Fitting a helical minibinder to an XRE family regulator

A lone tryptophan, the only one in the target sequence, sat near the end of a helix at this binding site, with a glutamate beside it and a tyrosine-rich tail nearby. The target was an XRE family transcriptional regulator from Bacillaceae, possibly just one domain of it, and the binder was a 68-residue helical miniprotein. Every structure here was computed, and every effect reflects a prediction about the interface rather than a measurement.

Target sequence: MENTLDLKKDMHNIYIKAKKECNYNASRYLQMISTNESPVTIARKLTISNTPTEGFTKLWEMGRLDLTVEALIYENEEYHKFFTEEELYFIKNKLSKYSYL

Starting binder: NLAFIIAQAIAKPLRELLMQLFDIEAAGKADAATRRMIRRVQRRLRRLDRYIRRERRRREREERRRQQ

The predicted pose of the binder on its target:
């Protein structure tokens, strides 16, 4: 398992940081990442949508887009191999729209 | 320090403004002036958020060093 275990650990870590640093308990996100589903499949579901999730919007309002799955993927090149160029472009554009980039 | 506090205080209302402008856009009511304002606010927020993120990371590194 190349980097999928690392991705799962990182996805858990941003949940922990959001709860600890932002007082934001993303319980539905935690439920999703605690299943037997592949972390790549979960990350794709969360990031590749035209409408920002409630979690994304909440973190943006708090100035913490660094704690989103979008930012996690964008900032860590080792995870880019799990996504198509079109998907990475979509993620980059979303982050740019909300001034992360 | 003071610059970090001020930057965060400025960024918050700019995010609120950008949210309102996005609502106008989603309702199909954005004219050219609205779209120009969106770009202007986005540019200002980007500079502030880059500074804030950089400074937050610096402070986190310092805190870890003190606890060693």

The binder's first helix presented Arg15, Leu18, Met19 and Phe22 to the target's Trp60. Its second helix followed the target's tail, from Lys97 to Leu101, using Gln42, Leu45, Arg46 and Arg53. Each step mutated the best binder so far, called the parent sequence, and was compared with it.

With M19A/V41A/R59I in place, the target was predicted to be engaged better than by the starting design. The binder's Met19 had packed against the target's Trp60 and Glu61, and the smaller alanine touched only Trp60. Binder positions 41 and 59 made no steady contact before or after, while Arg15 lost its packing on the target's Gly63. These contacts did not explain the gain, and no one mutation could be credited. All three were carried forward.

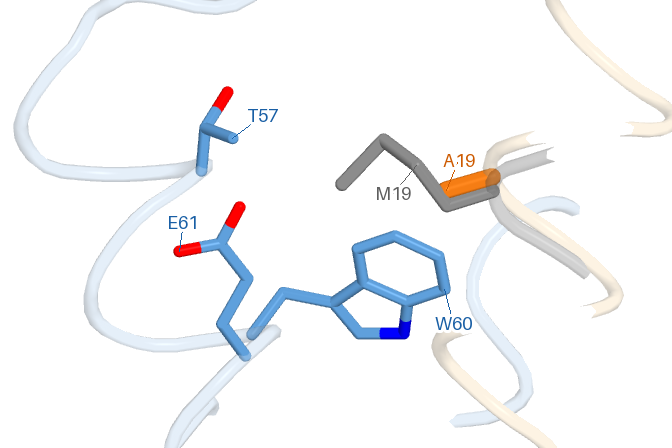
M19A near the target's Thr57, Trp60 and Glu61, with the old side chain gray, the new one orange and target residues blue. Throughout, dashed lines are the polar contacts of just the one model drawn; the text counts only contacts that most of the models share.

For the R15M/L45M variant, predicted binding deteriorated sharply, and the binder could no longer be placed with confidence. Its Arg15 had hydrogen-bonded to the backbone of the target's Trp60 and Glu61, and Leu45 had rested on the target's Ser99. Carbonyls at the end of a helix are natural partners for arginine. Methionine has similar reach but no donor for them, a plausible cause of the loss.

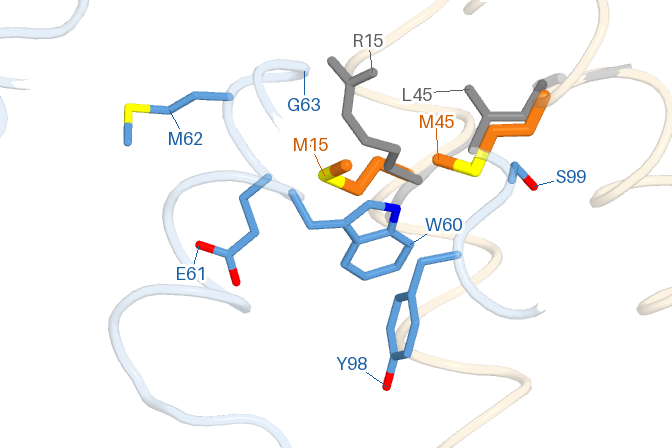
R15M/L45M laid onto the parent's pose, near the target's Trp60, Glu61 and Ser99.

The A19R/R66Q variant was predicted to bind about as well as the parent sequence. The binder's new Arg19 still packed on the target's Trp60 and added a salt bridge to Glu61, while binder position 66 stayed out of contact. Exposed charge pairs compete with water, which may be why this one brought no clear benefit. Neither mutation was kept.

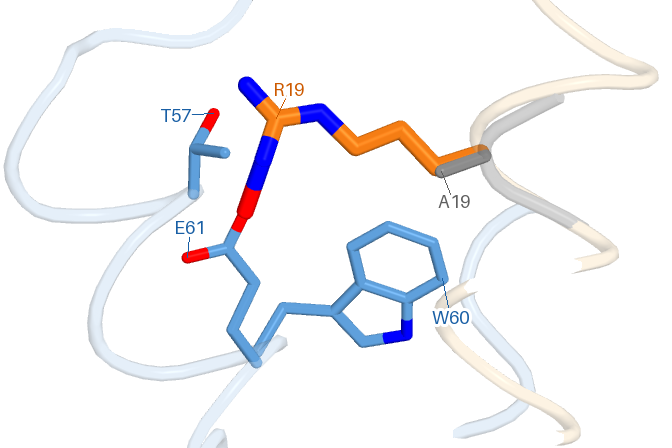
A19R beside the target's Thr57, Trp60 and Glu61.

With R15Q/L18M, the target was expected to be engaged far less well, and no reliable pose emerged. Both binder positions had leaned on the target's Trp60. Glutamine can donate hydrogen bonds, but it is shorter than arginine and uncharged, so it may have served the backbone there poorly. Methionine also replaced a branched leucine with a more flexible chain.

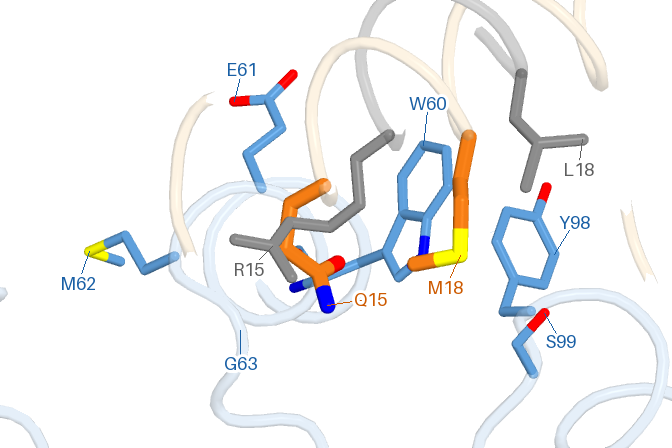
R15Q/L18M superimposed on the parent's pose, by the target's Trp60, Glu61 and Gly63.

For R15L/L45Q, modelled binding fell steeply, leaving the binder's position uncertain. Leucine could not make the hydrogen bonds of the binder's Arg15, and glutamine put a polar amide where Leu45 had packed on the target's Ser99. Either mismatch could have been enough.

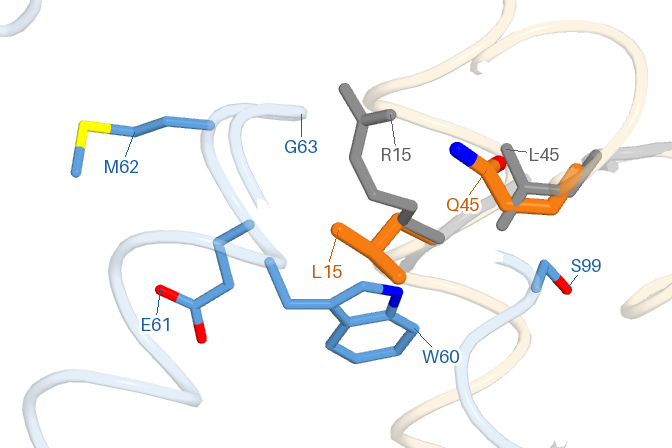
R15L/L45Q laid onto the parent's pose, with the target's Trp60, Glu61 and Ser99.

The F22W/Q42M/R53A variant was a much weaker predicted binder, with no dependable pose. The binder's Phe22 had nestled against the target's Trp60, Lys97 and Tyr98, where a larger ring might not fit. Its Gln42 and Arg53 had hydrogen-bonded to the target backbone at Lys97 and Tyr100, respectively, and neither replacement side chain could do that.

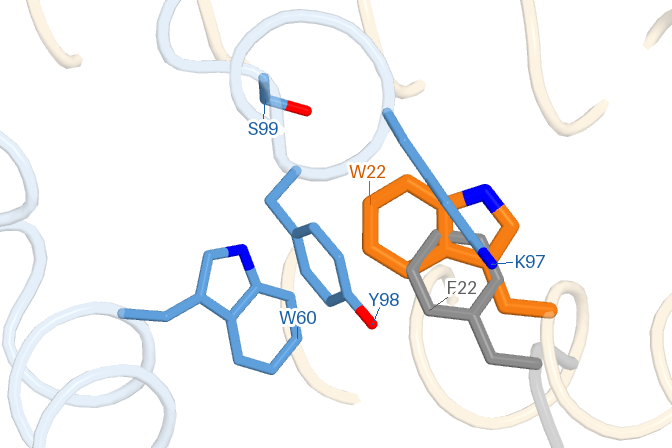
F22W among the target's Trp60, Lys97, Tyr98 and Ser99.

With R15Y/L18V/A19Q in place, predicted engagement was far poorer than the parent's, and the docking was unresolved. All three binder positions had touched the target's Trp60. Tyrosine offered a rigid ring and a hydroxyl in place of arginine's flexible, charged donor group, while valine shortened the side chain at 18 and is less comfortable in a helix.

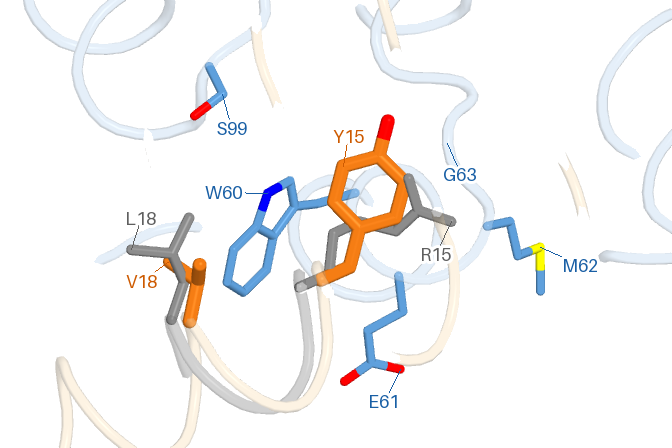
R15Y/L18V near the target's Trp60, Glu61 and Gly63.

For A19W/R46H, binding was predicted to deteriorate greatly, with no trustworthy complex. The binder's Ala19 had touched the target's Trp60, and Arg46 had lain along the target's Leu101. Position 19 had accommodated flexible methionine and arginine, but a rigid indole may have crowded it. Alternatively, the shorter histidine may have failed to reach the tail.

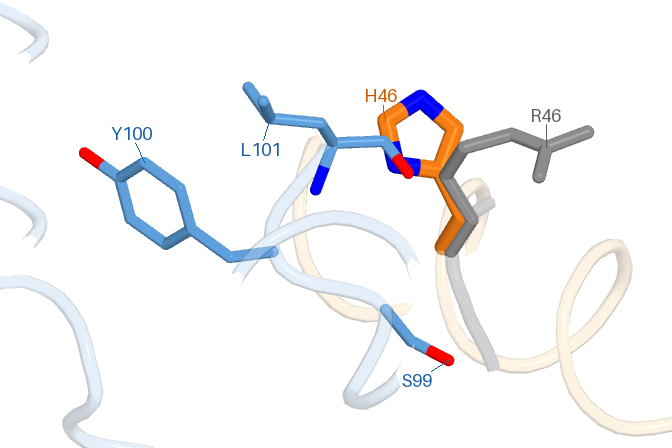
R46H beside the target's Ser99, Tyr100 and Leu101.

The L18T/F22L/L45M variant was computed to be a far weaker binder and lacked a convincing pose. Threonine and leucine reduced the nonpolar surface that the binder's Leu18 and Phe22 had offered the target's Trp60, and methionine reshaped the contact with the target's Ser99. Arg15 was untouched, so that arginine alone was evidently not enough.

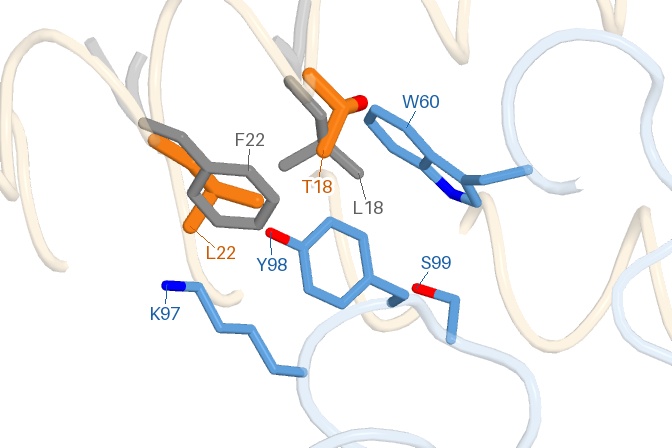
L18T/F22L overlaid on the parent's pose, near the target's Trp60, Lys97 and Tyr98.

With A19V/L45T/R46H, the target was predicted to be held much less well, and the placement was unreliable. Valine and threonine branch close to the backbone and tend to strain helices. Here they replaced binder residues that had packed on the target's Trp60 and Ser99. This variant shared R46H with an earlier one, casting suspicion on the histidine without isolating it.

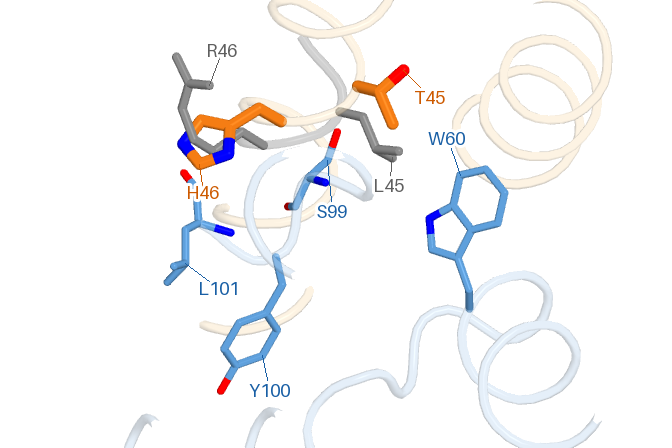
L45T/R46H with the target's Trp60, Ser99, Tyr100 and Leu101.

For A19S/Q42V/L45M, expected binding dropped a long way, and no clear pose was found. The binder's Gln42 had hydrogen-bonded to the backbone of the target's Lys97, and its own backbone had bonded to the target's Ser99. Valine could not make the first bond and may have disturbed the second, although the changes at binder positions 19 and 45 could also have contributed.

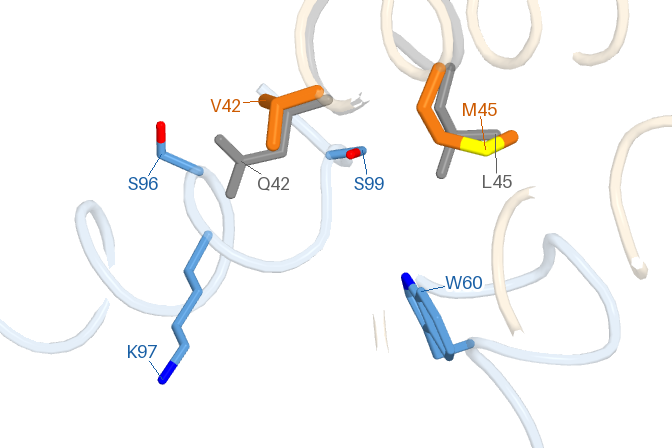
Q42V/L45M near the target's Trp60, Ser96, Lys97 and Ser99.

The R15P/F22K/R53K variant was a far weaker binder in the prediction, which settled on no credible arrangement. Proline removed the hydrogen bonds of the binder's Arg15 and risked kinking the first helix. Lysine at 22 put a charge where a ring had met the target's Trp60 and Tyr98. At 53, lysine kept the charge but lacked the flat guanidinium group that had faced the target's Tyr100.

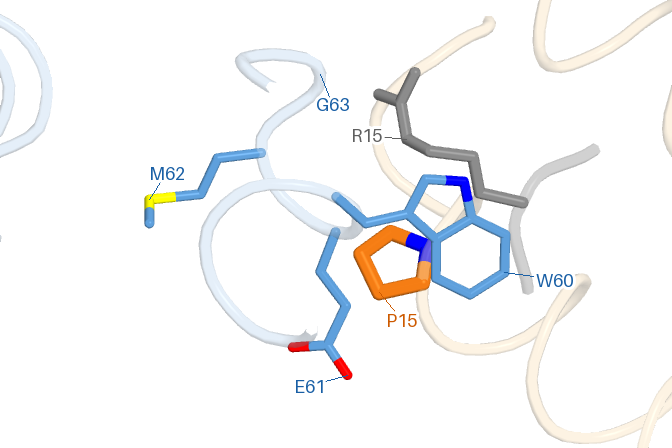
R15P laid onto the parent's pose, by the target's Trp60, Glu61, Met62 and Gly63.

With L45E/R53Y/R56A in place, modelled engagement was much worse, and the binder's location was in doubt. Glutamate brought a charge to the spot where the binder's Leu45 had packed on the target's Ser99, probably a costly place to shed water. The other mutations replaced arginines that had lain against the target's Tyr100 and Arg64, so the blame could not be assigned.

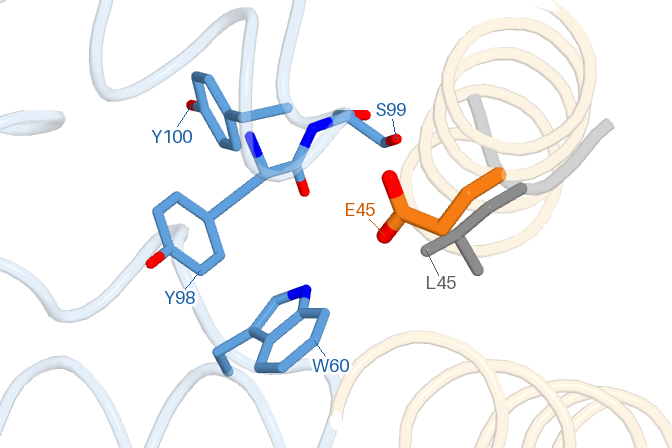
L45E set on the parent's pose, near the target's Trp60, Tyr98, Ser99 and Tyr100.

For R46E/R53H, predicted binding declined heavily, without a well-defined pose. The binder's Arg46 and Arg53 had reached the target's Leu101 and Tyr100. Both replacements were shorter, and glutamate may also have been repelled by the carboxylate ending the modelled target chain at Leu101.

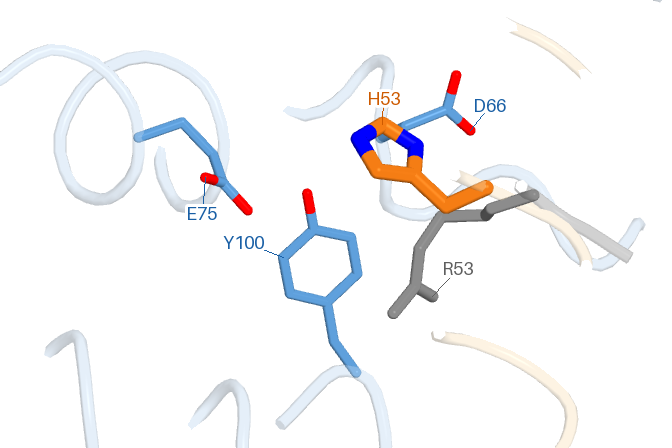
R53H with the target's Asp66, Glu75 and Tyr100.

The D31S/D49N variant was predicted to be a stronger binder than the parent sequence. The binder's Asp49 had only grazed the target's Ser99, whereas Asn49 hydrogen-bonded to its backbone. Asparagine is about the size of aspartate but carries a donor and no charge, making it the likelier source of the gain, though D31S, in a binder loop away from the target, was not tested separately. Elsewhere, the binder's Glu60 gained a salt bridge to the target's Lys17, and Arg15 shifted its packing from the target's Glu61 to Gly63. This variant became the parent sequence.

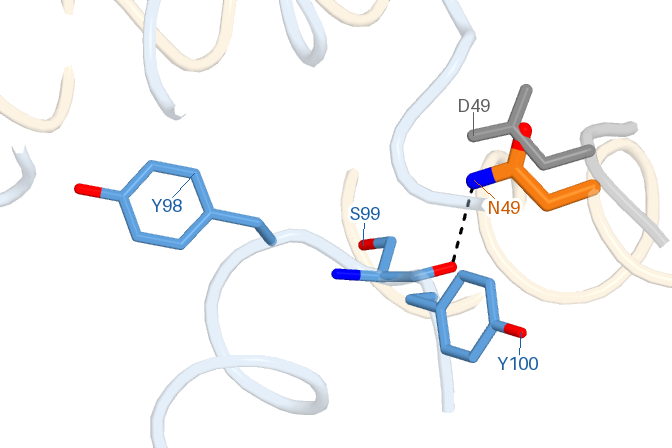
D49N beside the target's Tyr98, Ser99 and Tyr100.

With N49Y/R53F, the target was predicted to be engaged about as well as by the new parent. Both binder positions gave up backbone hydrogen bonds, with Tyr49 packing on the target's Ser99 and Phe53 on its Asp66 and Tyr100. The target's Trp60 gained contact with the binder's Leu45 but lost it with Ala19 and Phe22. Aromatic packing apparently made up for the missing bonds, but the pair was not carried forward.

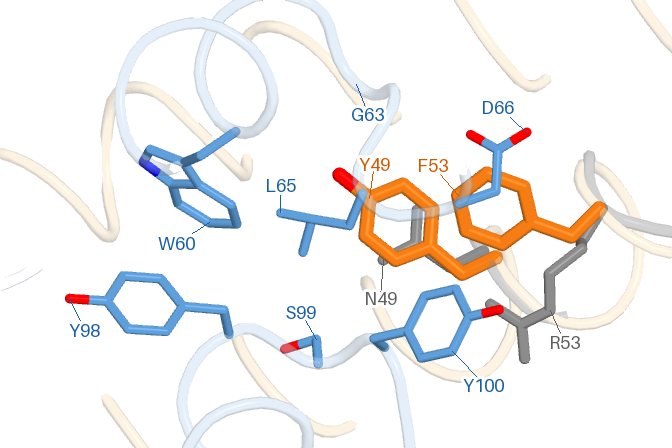
N49Y/R53F near the target's Trp60, Asp66, Ser99 and Tyr100.

For R15L/L18Q, computed binding deteriorated severely, and the pose became uncertain. The binder lost its donor to the backbone of the target's Trp60 and Glu61, and a polar amide replaced the leucine beside the indole. This put nonpolar and polar groups in the opposite order to the parent's, which probably suited neither spot.

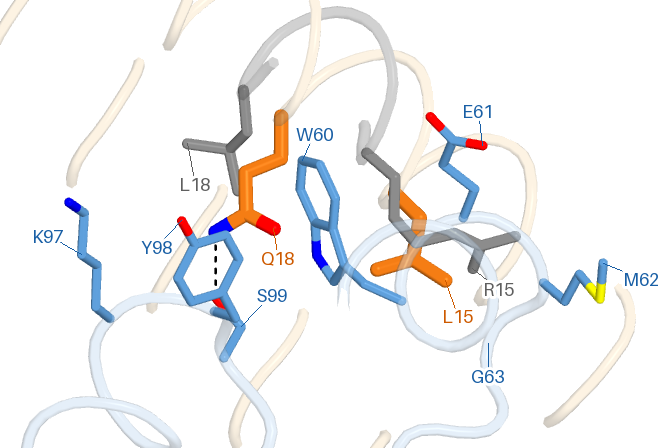
R15L/L18Q by the target's Trp60, Glu61, Gly63 and Tyr98.

The N49Q/R56E variant was a much weaker predicted binder, although it still had a defined pose. The binder's Gln49 kept the hydrogen bond to the target's Ser99 backbone. Its Arg56 had packed on the target's Arg64 despite their like charges, and Glu56 made no steady contact, even though its charge looked complementary. Arginines can stack face to face, so lost packing may have mattered, as may the extra length at 49.

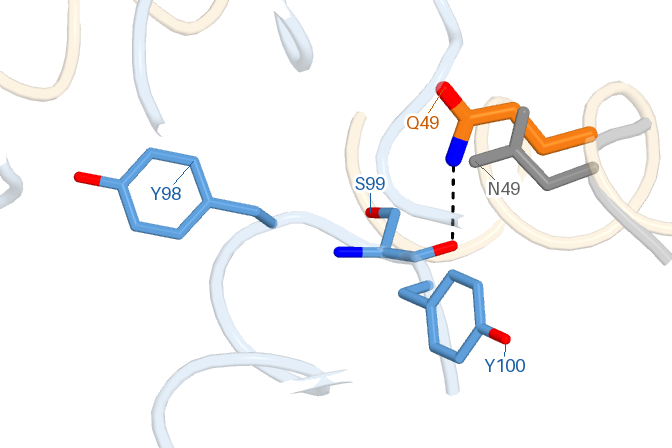
N49Q beside the target's Tyr98, Ser99 and Tyr100.

With R15N/F22N/R46E in place, predicted engagement was far worse, and the complex could not be modelled confidently. Asparagine was probably too short to replace the binder's Arg15 at the target backbone, and too small and polar to replace Phe22 against the target's aromatic rings. Glutamate could not donate the hydrogen bond that Arg46 had made to the backbone of the target's Leu101.

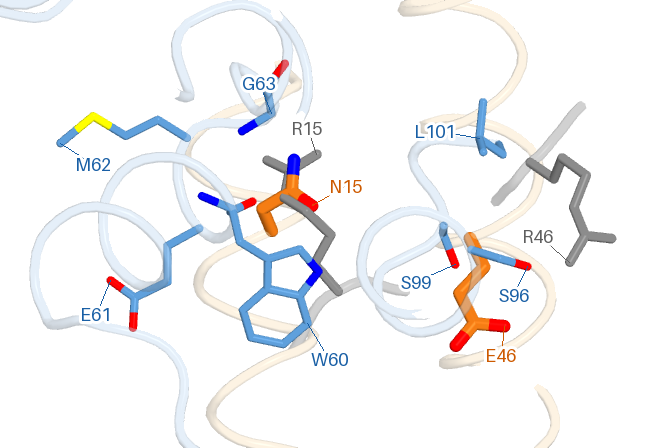
R15N/R46E with the target's Trp60, Glu61, Ser99 and Leu101.

The best design overall carried M19A/D31S/V41A/D49N/R59I. It was predicted to bind far better than the starting design, with a confidently modelled interface.

Final binder: NLAFIIAQAIAKPLRELLAQLFDIEAAGKASAATRRMIRRAQRRLRRLNRYIRRERRRIEREERRRQQ

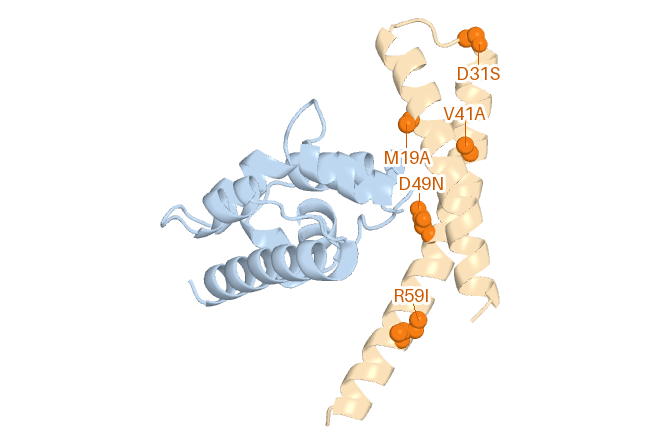
The whole final complex, with the target pale blue, the binder pale orange and the side chains that differ from the start as orange spheres.

Around the target's Trp60, the predictions favored a binder with Arg15 donating to the backbone at the helix end, and nonpolar Leu18 and Phe22 against the indole. Alanine was enough at binder position 19, and arginine was tolerated. Along the target's tail, they favored backbone hydrogen bonds from the binder's Gln42 to Lys97, Asn49 to Ser99, Arg46 to Leu101 and Arg53 to Tyr100, with Leu45 packed on Ser99. Tyrosine at 49 with phenylalanine at 53 was a comparable alternative. At the edge, the final binder's Arg56 lay against the target's Arg64, while its Arg57 and Glu60 formed salt bridges with the target's Glu75 and Lys17.

The predictions argued against replacing the binder's Arg15, Leu18, Phe22, Gln42, Leu45 or Arg46, and against putting acidic side chains along the target's tail or reversing the charge at 56 just because it faced another arginine. Those changes always came in combination, so no single position was shown to be indispensable. The favored pattern was nonpolar packing around the tryptophan and hydrogen-bond donors placed to reach the target's exposed backbone.